# Designing a minibinder for a Nocardioides DinB family protein

A loop tryptophan stands out at this site on a DinB family protein from Nocardioides, among histidines, acidic side chains and other aromatic rings.

Target sequence: MDETAGARIDSRLGSRVDPLVDPEREAMAPDPTRDLLLAWLGSKRRHVRTQVAEMTPHDRRAARLPSGWTPLGLVQHLTRDVETYWFAHALAGEDVDLPVGHAGWEVAEDADDVALLAAYDHACVHSDEVVRTLDLDDPPARPTGVPYASVHEVLLHVLVETATHAGHLDAVRELADGHQRLVLDAPDEG

Starting binder, 66 residues: MSRLKRMSDALIAFLRANPELLELPASRETYVEVLRRFKAATGFDALGDPDFSIDEYPAALREVAR

Co-folded model of the target and the binder:
Amino acid sequence: MDETAGARIDSRLGSRVDPLVDPEREAMAPDPTRDLLLAWLGSKRRHVRTQVAEMTPHDRRAARLPSGWTPLGLVQHLTRDVETYWFAHALAGEDVDLPVGHAGWEVAEDADDVALLAAYDHACVHSDEVVRTLDLDDPPARPTGVPYASVHEVLLHVLVETATHAGHLDAVRELADGHQRLVLDAPDEG
Amino acid sequence: MSRLKRMSDALIAFLRANPELLELPASRETYVEVLRRFKAATGFDALGDPDFSIDEYPAALREVAR
């Protein structure tokens, strides 16, 4: 059986040894839509990260809304149920340990805030590495409970999810300590 | 117990009691129909809840599969 003959019959295989494979000519073309989505997602991740980092450890653990979530629980949820689930597990097909049910929101009593915030940062870096290896039109590597058909749809979902929770967090922070991110503050120029 | 936790627990129980729903093709229509039936059975309006996101659904499915 000539298994390689099937691959060599494919015209794509035959062109890999000609000038078209010149690394300088095959340099990654920019994908401005993907880059823009990643930039906006990055902005909303920093929004969440900054708000939680500026809260006291007590306020990070306080549930101020009837829905019962806490700011630190939100970070853990965004880390595990959102970033790791959609990018590492769904898009990249990686074997990852994922929480079930509501567990992603449930922060251990002795949890280390710094470690949880660092885990979010690490998941976000990995998510971006995953996305940068993919085309927006690529399907996810694994089926999901709700089928997003493409990397593009997953990116839009994660952006909307992160931005929505950033808005929830702004309200919770105002309740906790009066800080009003919804009002423009003038940062130091430093 | 928080409303979000109660809703998650109820959804898991609902899916376990209705295993035929797990055999439906994964689609946006299936997601909406399952949550409509969930609301009819339990009163929890997941589709209308601002704190319930689509990520909660795969997390419930993972629990049921365990």
């Amino acid at each position: 059986m000539d298994e390689t003959a099937g691959a060599r019959i494919d015209s794509r295989l035959g062109s890999r040894v000609d000038p078209l494979v010149d690394p300088e000519r095959e340099a990654m073309a920019p994908d401005p839509t993907r880059d823009l989505l990643l930039a906006w997602l990055g902005s909303k991740r920093r929004h969440v990260r900054t708000q939680v980092a500026e809260m006291t450890p007590h306020d990070r653990r306080a549930a101020r809304l009837p829905s019962g979530w806490t700011p630190l629980g939100l970070v853990q949820h965004l880390t595990r149920d959102v970033e790791t689930y959609w990018f590492a597990h769904a898009l990249a097909g990686e074997d990852v340990d994922l929480p079930v049910g509501h567990a992603g929101w449930e922060v251990a009593e002795d949890a280390d805030d710094v470690a949880l915030l660092a885990a979010y940062d690490h998941a976000c870096v990995h998510s971006d590495e995953v996305v940068r290896t993919l085309d927006l039109d690529d399907p996810p590597a694994r089926p999901t409970g709700v089928p997003y058909a493409s990397v593009h749809e997953v990116l839009l979902h994660v952006l909307v999810e992160t931005a929505t929770h950033a808005g929830h967090l702004d309200a919770v922070r105002e309740l906790a300590d009066g800080h009003q991110r919804l009002v423009l503050d003038a940062p130091d120029e430093g | 117990m928080s409303r979000l936790k109660r809703m998650s627990d109820a959804l898991i129980a609902f899916l376990r009691a209705n295993p035929e729903l797990l055999e439906l093709p994964a689609s946006r229509e299936t997601y909406v129909e399952v949550l409509r039936r969930f609301k009819a059975a339990t009163g929890f309006d997941a589709l209308g809840d601002p704190d319930f996101s689509i990520d909660e659904y795969p997390a419930a499915l993972r629990e049921v599969a365990r």

That tryptophan is the target's W105. The binder meets the site mainly through helix 1, helix 4 and the loop before helix 4. All structures and binding effects here are computed, not measured. Each step applies substitutions to the current lead, the best binder so far.

## Step 1: L4G, D51L, D55E

Are these substitutions expected to increase affinity? Yes, an increase is expected.

Binder L51 trades a hydrogen bond to target S67 for contact with H168. The longer E55 keeps its hydrogen bonds to target W86 and H157 and now lies against D81 and W86. These gains may outweigh the helix 1 contacts lost with L4G. All three carry forward.

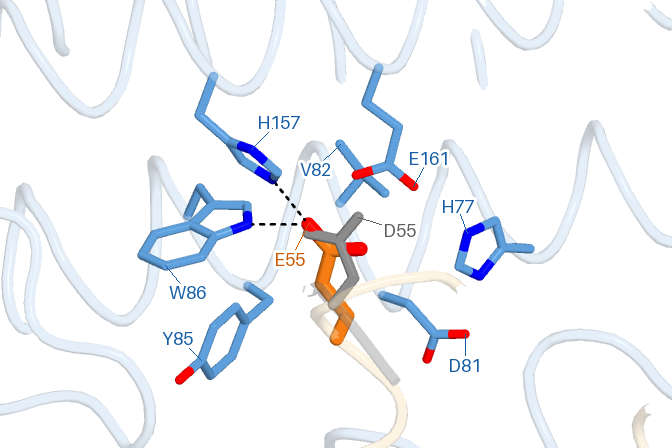
D55E, old side chain gray and new orange, with target residues including W86 and H157 in blue. In every panel, a dashed line is a polar contact in that particular model; some don't hold up in repeat predictions, and the text doesn't count them.

## Step 2: S27W, L51H, A60Y

Do these substitutions hurt or help predicted binding? They hurt greatly.

The binder can no longer be placed reliably, so contacts cannot explain the loss. Large rings at positions 27 and 60, which previously just grazed the target, may crowd the interface.

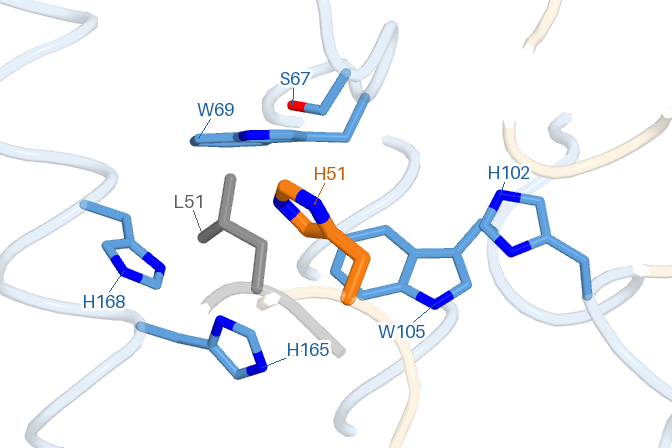
L51H, with target W69, W105 and H168.

## Step 3: G4L, E56M, P58D

True or false: this variant is predicted to bind less well than the current lead? False; it is predicted to bind far better.

Restored L4 rests against target H102 and W105. In helix 4, M56 replaces hydrogen bonds to those rings with nonpolar contact and removes a negative charge near target D81. D58 adds hydrogen bonds to target Y85 and the G145 backbone. Their contributions cannot be separated, and all three carry forward.

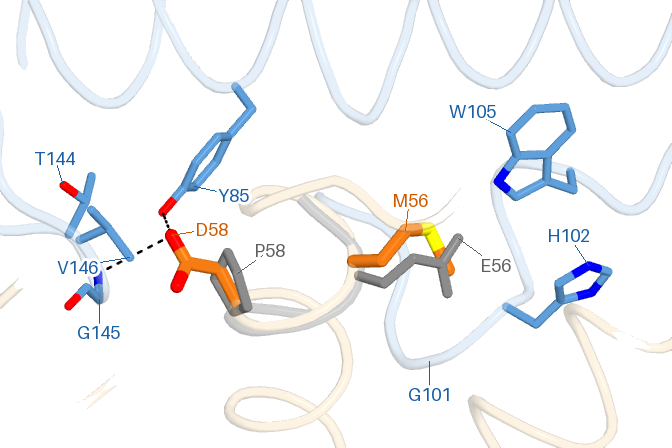
E56M and P58D, with target Y85, H102, W105 and G145.

## Step 4: I12R, R28V, L51I

Is this trio expected to raise affinity? No; a large decrease is expected.

Binder V28 largely loses target V146, while I51 keeps target W69 but exchanges H168 for W105. R12 hardly reaches the target, though its charge might disturb helix 1, where K5 loses its salt bridge to target E106.

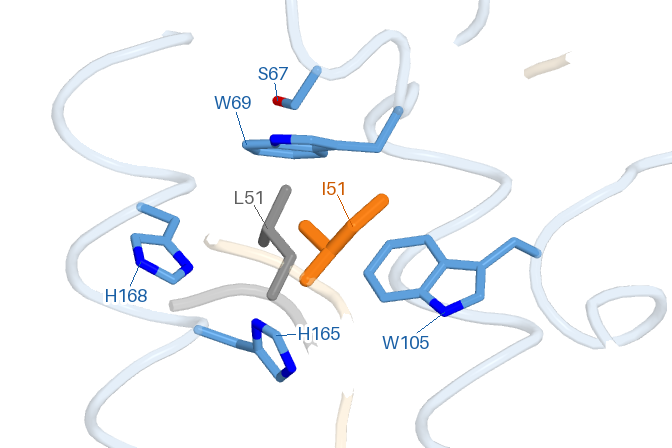
L51I, with target W69, W105 and H168.

## Step 5: L4H, D58Y

Does this pair hurt or help modelled binding? It hurts badly.

Binder H4 adds a hydrogen bond to target H102. Y58 gives up those to target Y85 and G145, bonding to the V146 backbone instead. A small hydrogen-bond acceptor may suit position 58 better, although L4H could share the blame.

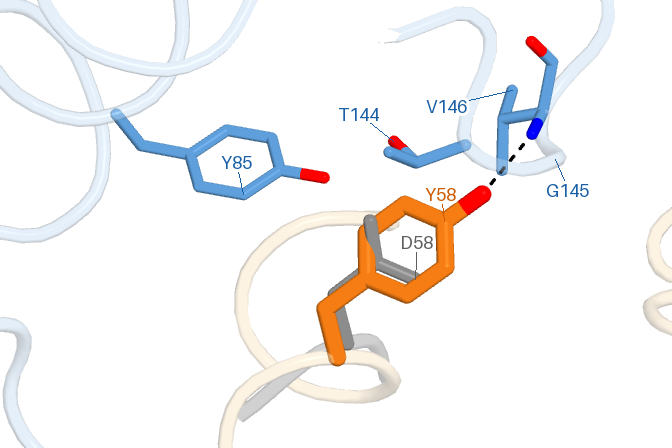
D58Y, with target Y85, G145 and V146.

## Step 6: R28V, L51A, R66K

True or false: these substitutions weaken predicted binding? True, it weakens.

Binder A51 is too short to keep leucine's contacts with target W69 and H168, and V28 only brushes target V146. K66 still meets target V100, so lost packing at the other two positions is a plausible cause.

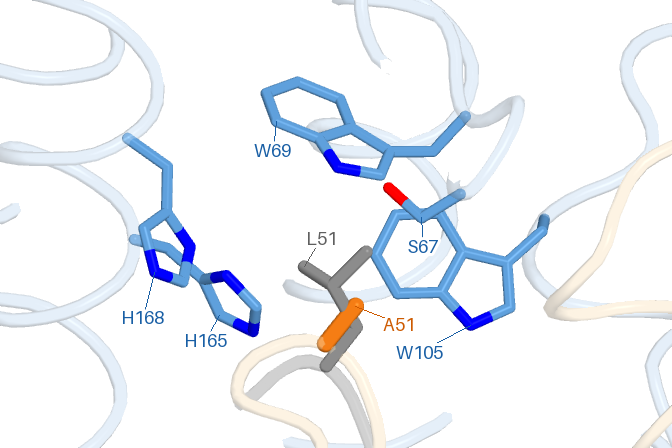
L51A, with target W69 and H168.

## Step 7: E55W, R62S, E63R

Should these substitutions increase computed affinity? No; a decrease is expected.

Binder W55 loses the hydrogen bonds to target W86 and H157 and bonds to the P99 backbone instead. Neither S62 nor R63 holds a steady contact, which probably loosens helix 4 from the target's L98–V100 stretch.

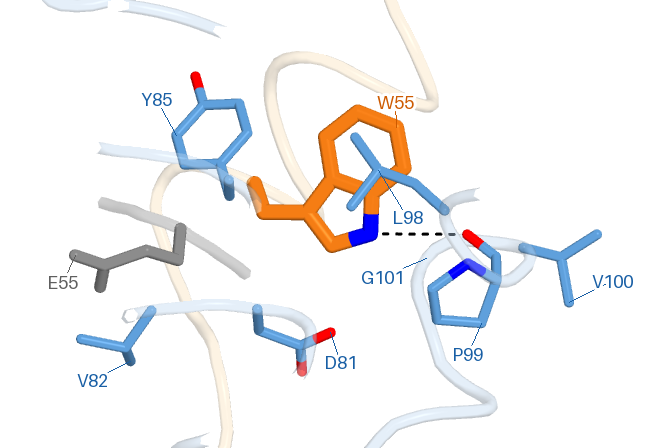
E55W, with target D81, Y85, L98 and P99.

## Step 8: A26I, E55N, R62M

Is this combination predicted to hurt or help binding? It hurts severely.

No dependable bound arrangement emerges, leaving the cause uncertain. The substitutions remove the carboxylate that bonded to target W86 and H157 and the arginine that bonded to the target's P99 backbone.

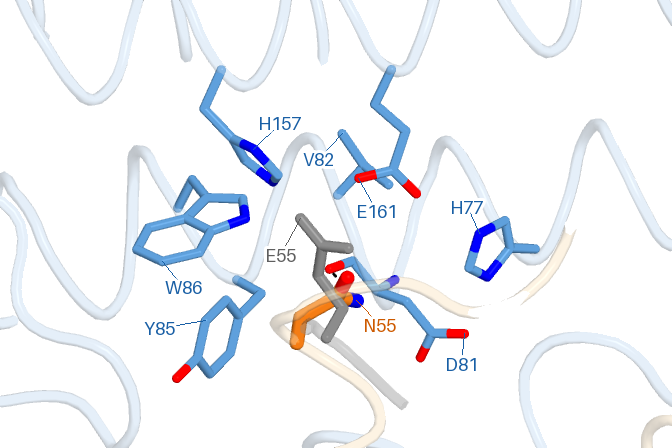
E55N, with target W86, H157 and E161.

## Step 9: E55K, E63M

True or false: this pair lowers predicted affinity? True, and by a wide margin.

Binder K55 forms a salt bridge with target D81 but abandons W86 and H157, while M63 still touches target V100. Helix 1 also loses contacts with target S67 and G68. Matching a nearby charge apparently cannot replace glutamate's hydrogen bonds.

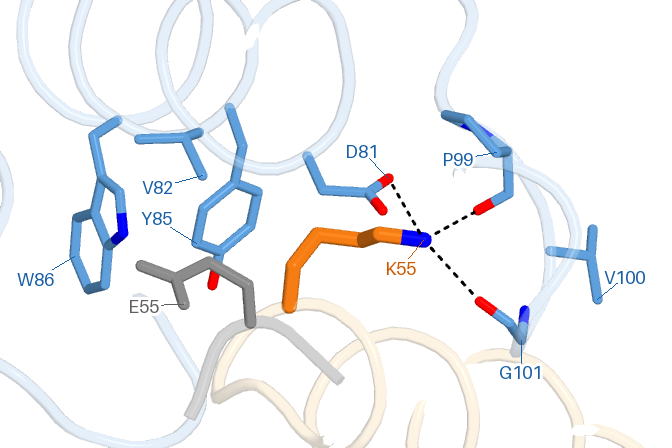
E55K, with target D81, Y85 and W86.

## Step 10: R3F, Y57W

Are these substitutions expected to increase affinity? No; essentially no change is expected.

Binder F3 keeps the backbone hydrogen bond to target S67, which needs no particular side chain, and W57 meets target G145 as tyrosine did. The step 3 design remains the current lead.

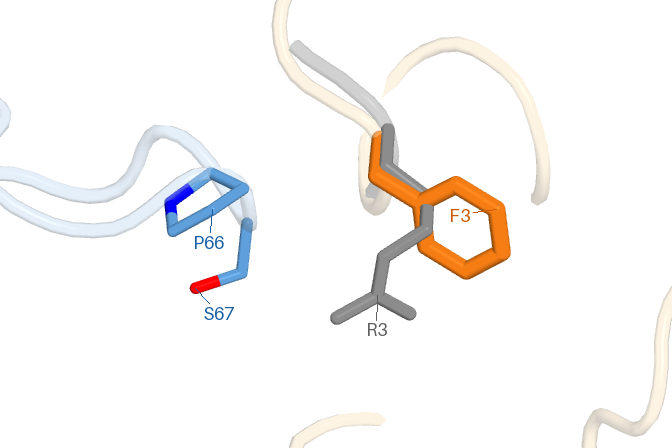
R3F, with target P66 and S67.

## Step 11: S2L, E63D

Does this pair hurt or help predicted binding? Neither, to any clear degree.

Binder L2 and D63 preserve the contacts with target G68 and V100, respectively, suggesting tolerant positions. Neither substitution is kept.

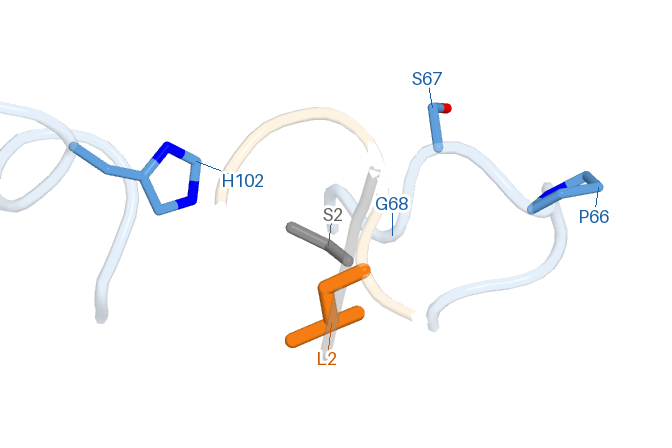
S2L, with target S67 and G68.

## Step 12: L51F, A59H, A60P

True or false: modelled binding falls below that of the current lead? True, far below.

Binder F51 adds contacts with target S67 and H165, but H59 loses alanine's fit against target V100 and G101, including the backbone hydrogen bond. Histidine may be too bulky there, and P60 may distort helix 4.

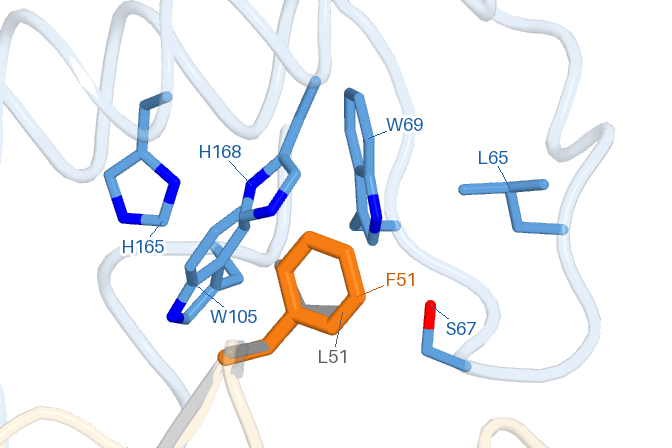
L51F, with target S67, W69, H165 and H168.

## Step 13: L4Y, K5Q, A26G

Is higher affinity expected from this trio? No; a large drop is expected.

Binder Y4 keeps target W105 but loses H102. Q5 turns the salt bridge with target E106 into a hydrogen bond, and G26 scarcely reaches target G145. Any of these could contribute.

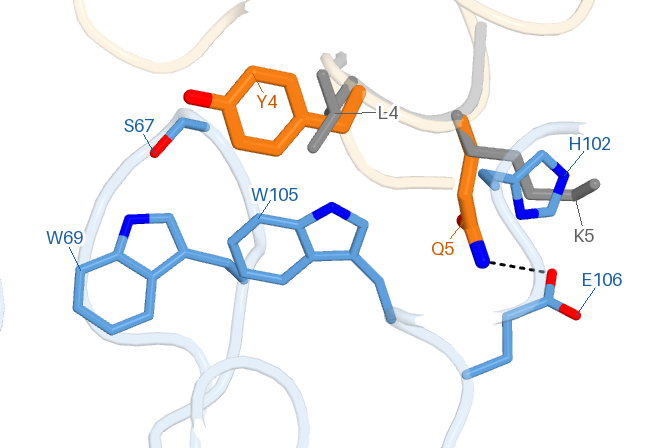
L4Y and K5Q, with target H102, W105 and E106.

## Step 14: L51I, I54P

Do these substitutions hurt or help computed binding? They help.

Binder I51 keeps target W69 and H168 and adds W105 and H165. P54 loses target W86 and Y148, but proline often suits the start of a helix, and nearby D58 gains a hydrogen bond to the target's V146 backbone. L51I also appeared in step 4, so its companions evidently matter. Both substitutions carry forward.

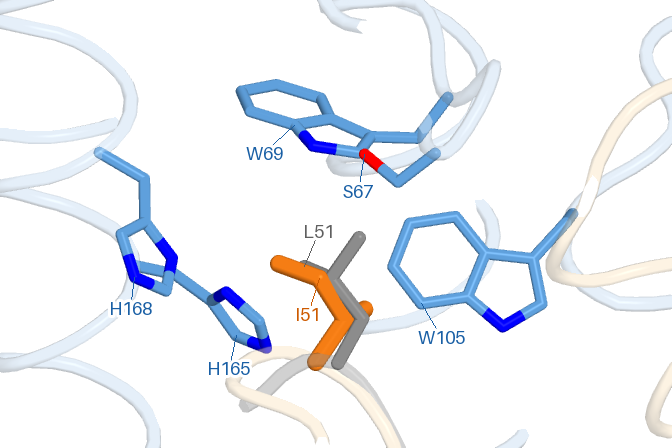
L51I, with target W69, W105, H165 and H168.

## Step 15: R3P, R28Y

True or false: this variant is predicted to bind less well? False; it is predicted to bind about as well.

Binder P3 still touches target S67, and position 28 only skims the target before and after. The current lead stays.

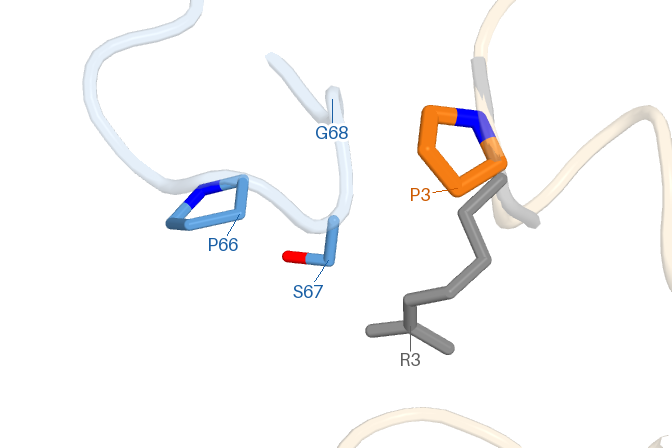
R3P, with target P66 and S67.

## Step 16: S2Y, I51E, R66Y

Are these substitutions expected to strengthen binding? No; weaker binding is expected.

Binder E51 hydrogen-bonds to target S67 and W69 but gives up isoleucine's packing among the rings, probably a poor setting for a charge. Y2 and Y66 also let go of target G68 and V100, respectively.

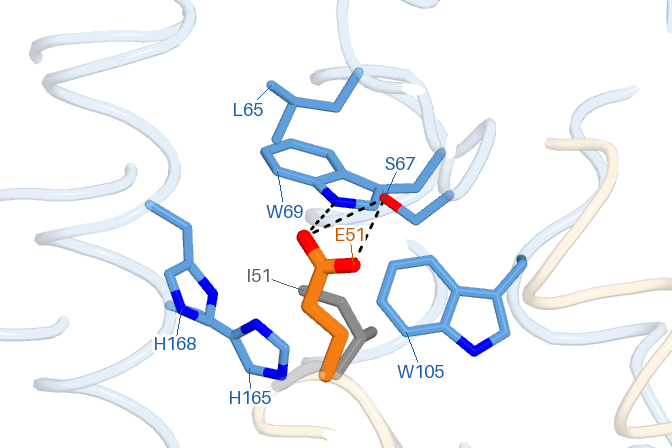
I51E, with target S67, W69 and W105.

## Step 17: M56D, R66Q

Does this pair hurt or help predicted binding? Neither; it stays about the same.

Binder D56 gains a hydrogen bond to target W105, perhaps offsetting lost packing and repulsion from target D81. Q66 retains little contact with target V100. Neither substitution is kept.

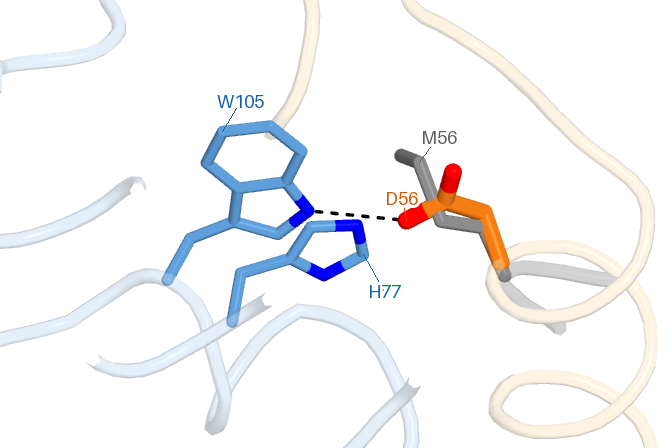
M56D, with target H77 and W105.

## The resulting design

The best design overall comes from step 14 and is predicted to bind far better than the start, with a confidently modelled interface. It carries D51I, I54P, D55E, E56M and P58D.

Final sequence: MSRLKRMSDALIAFLRANPELLELPASRETYVEVLRRFKAATGFDALGDPIFSPEMYDAALREVAR

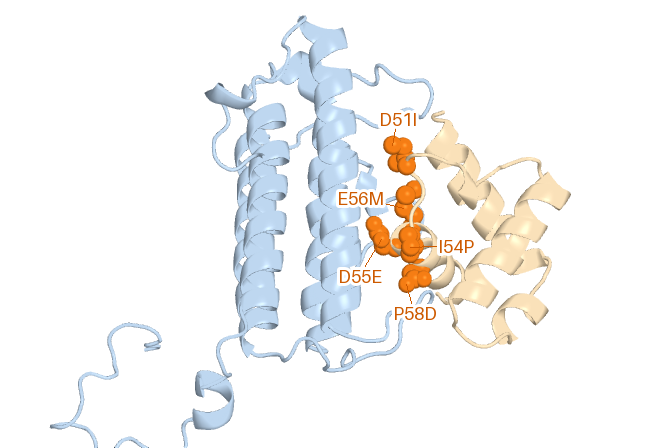
The final complex, target pale blue and binder pale orange, with side chains that differ from the start as orange spheres.

## What the predictions favor

Because substitutions came in groups, these preferences are inferences. The predictions favor a branched nonpolar side chain at binder position 51, among target W69, W105, H165 and H168. On helix 4, they favor glutamate at 55 for target W86 and H157, aspartate at 58 for Y85 and the G145–V146 backbone, alanine at 59 against G101, and arginine at 62 for the P99 backbone. Proline fits at 54 alongside binder I51, and position 56 accepts methionine or aspartate. On helix 1, the best design retains L4 by target S67 and W69, and K5 paired with target E106.

Binder positions 2, 3, 57, 63 and 66 tolerate some variation. The predictions argue against an acidic or tiny residue at 51, tryptophan, asparagine or lysine at 55, rings at 58 or 59, and proline in the middle of helix 4.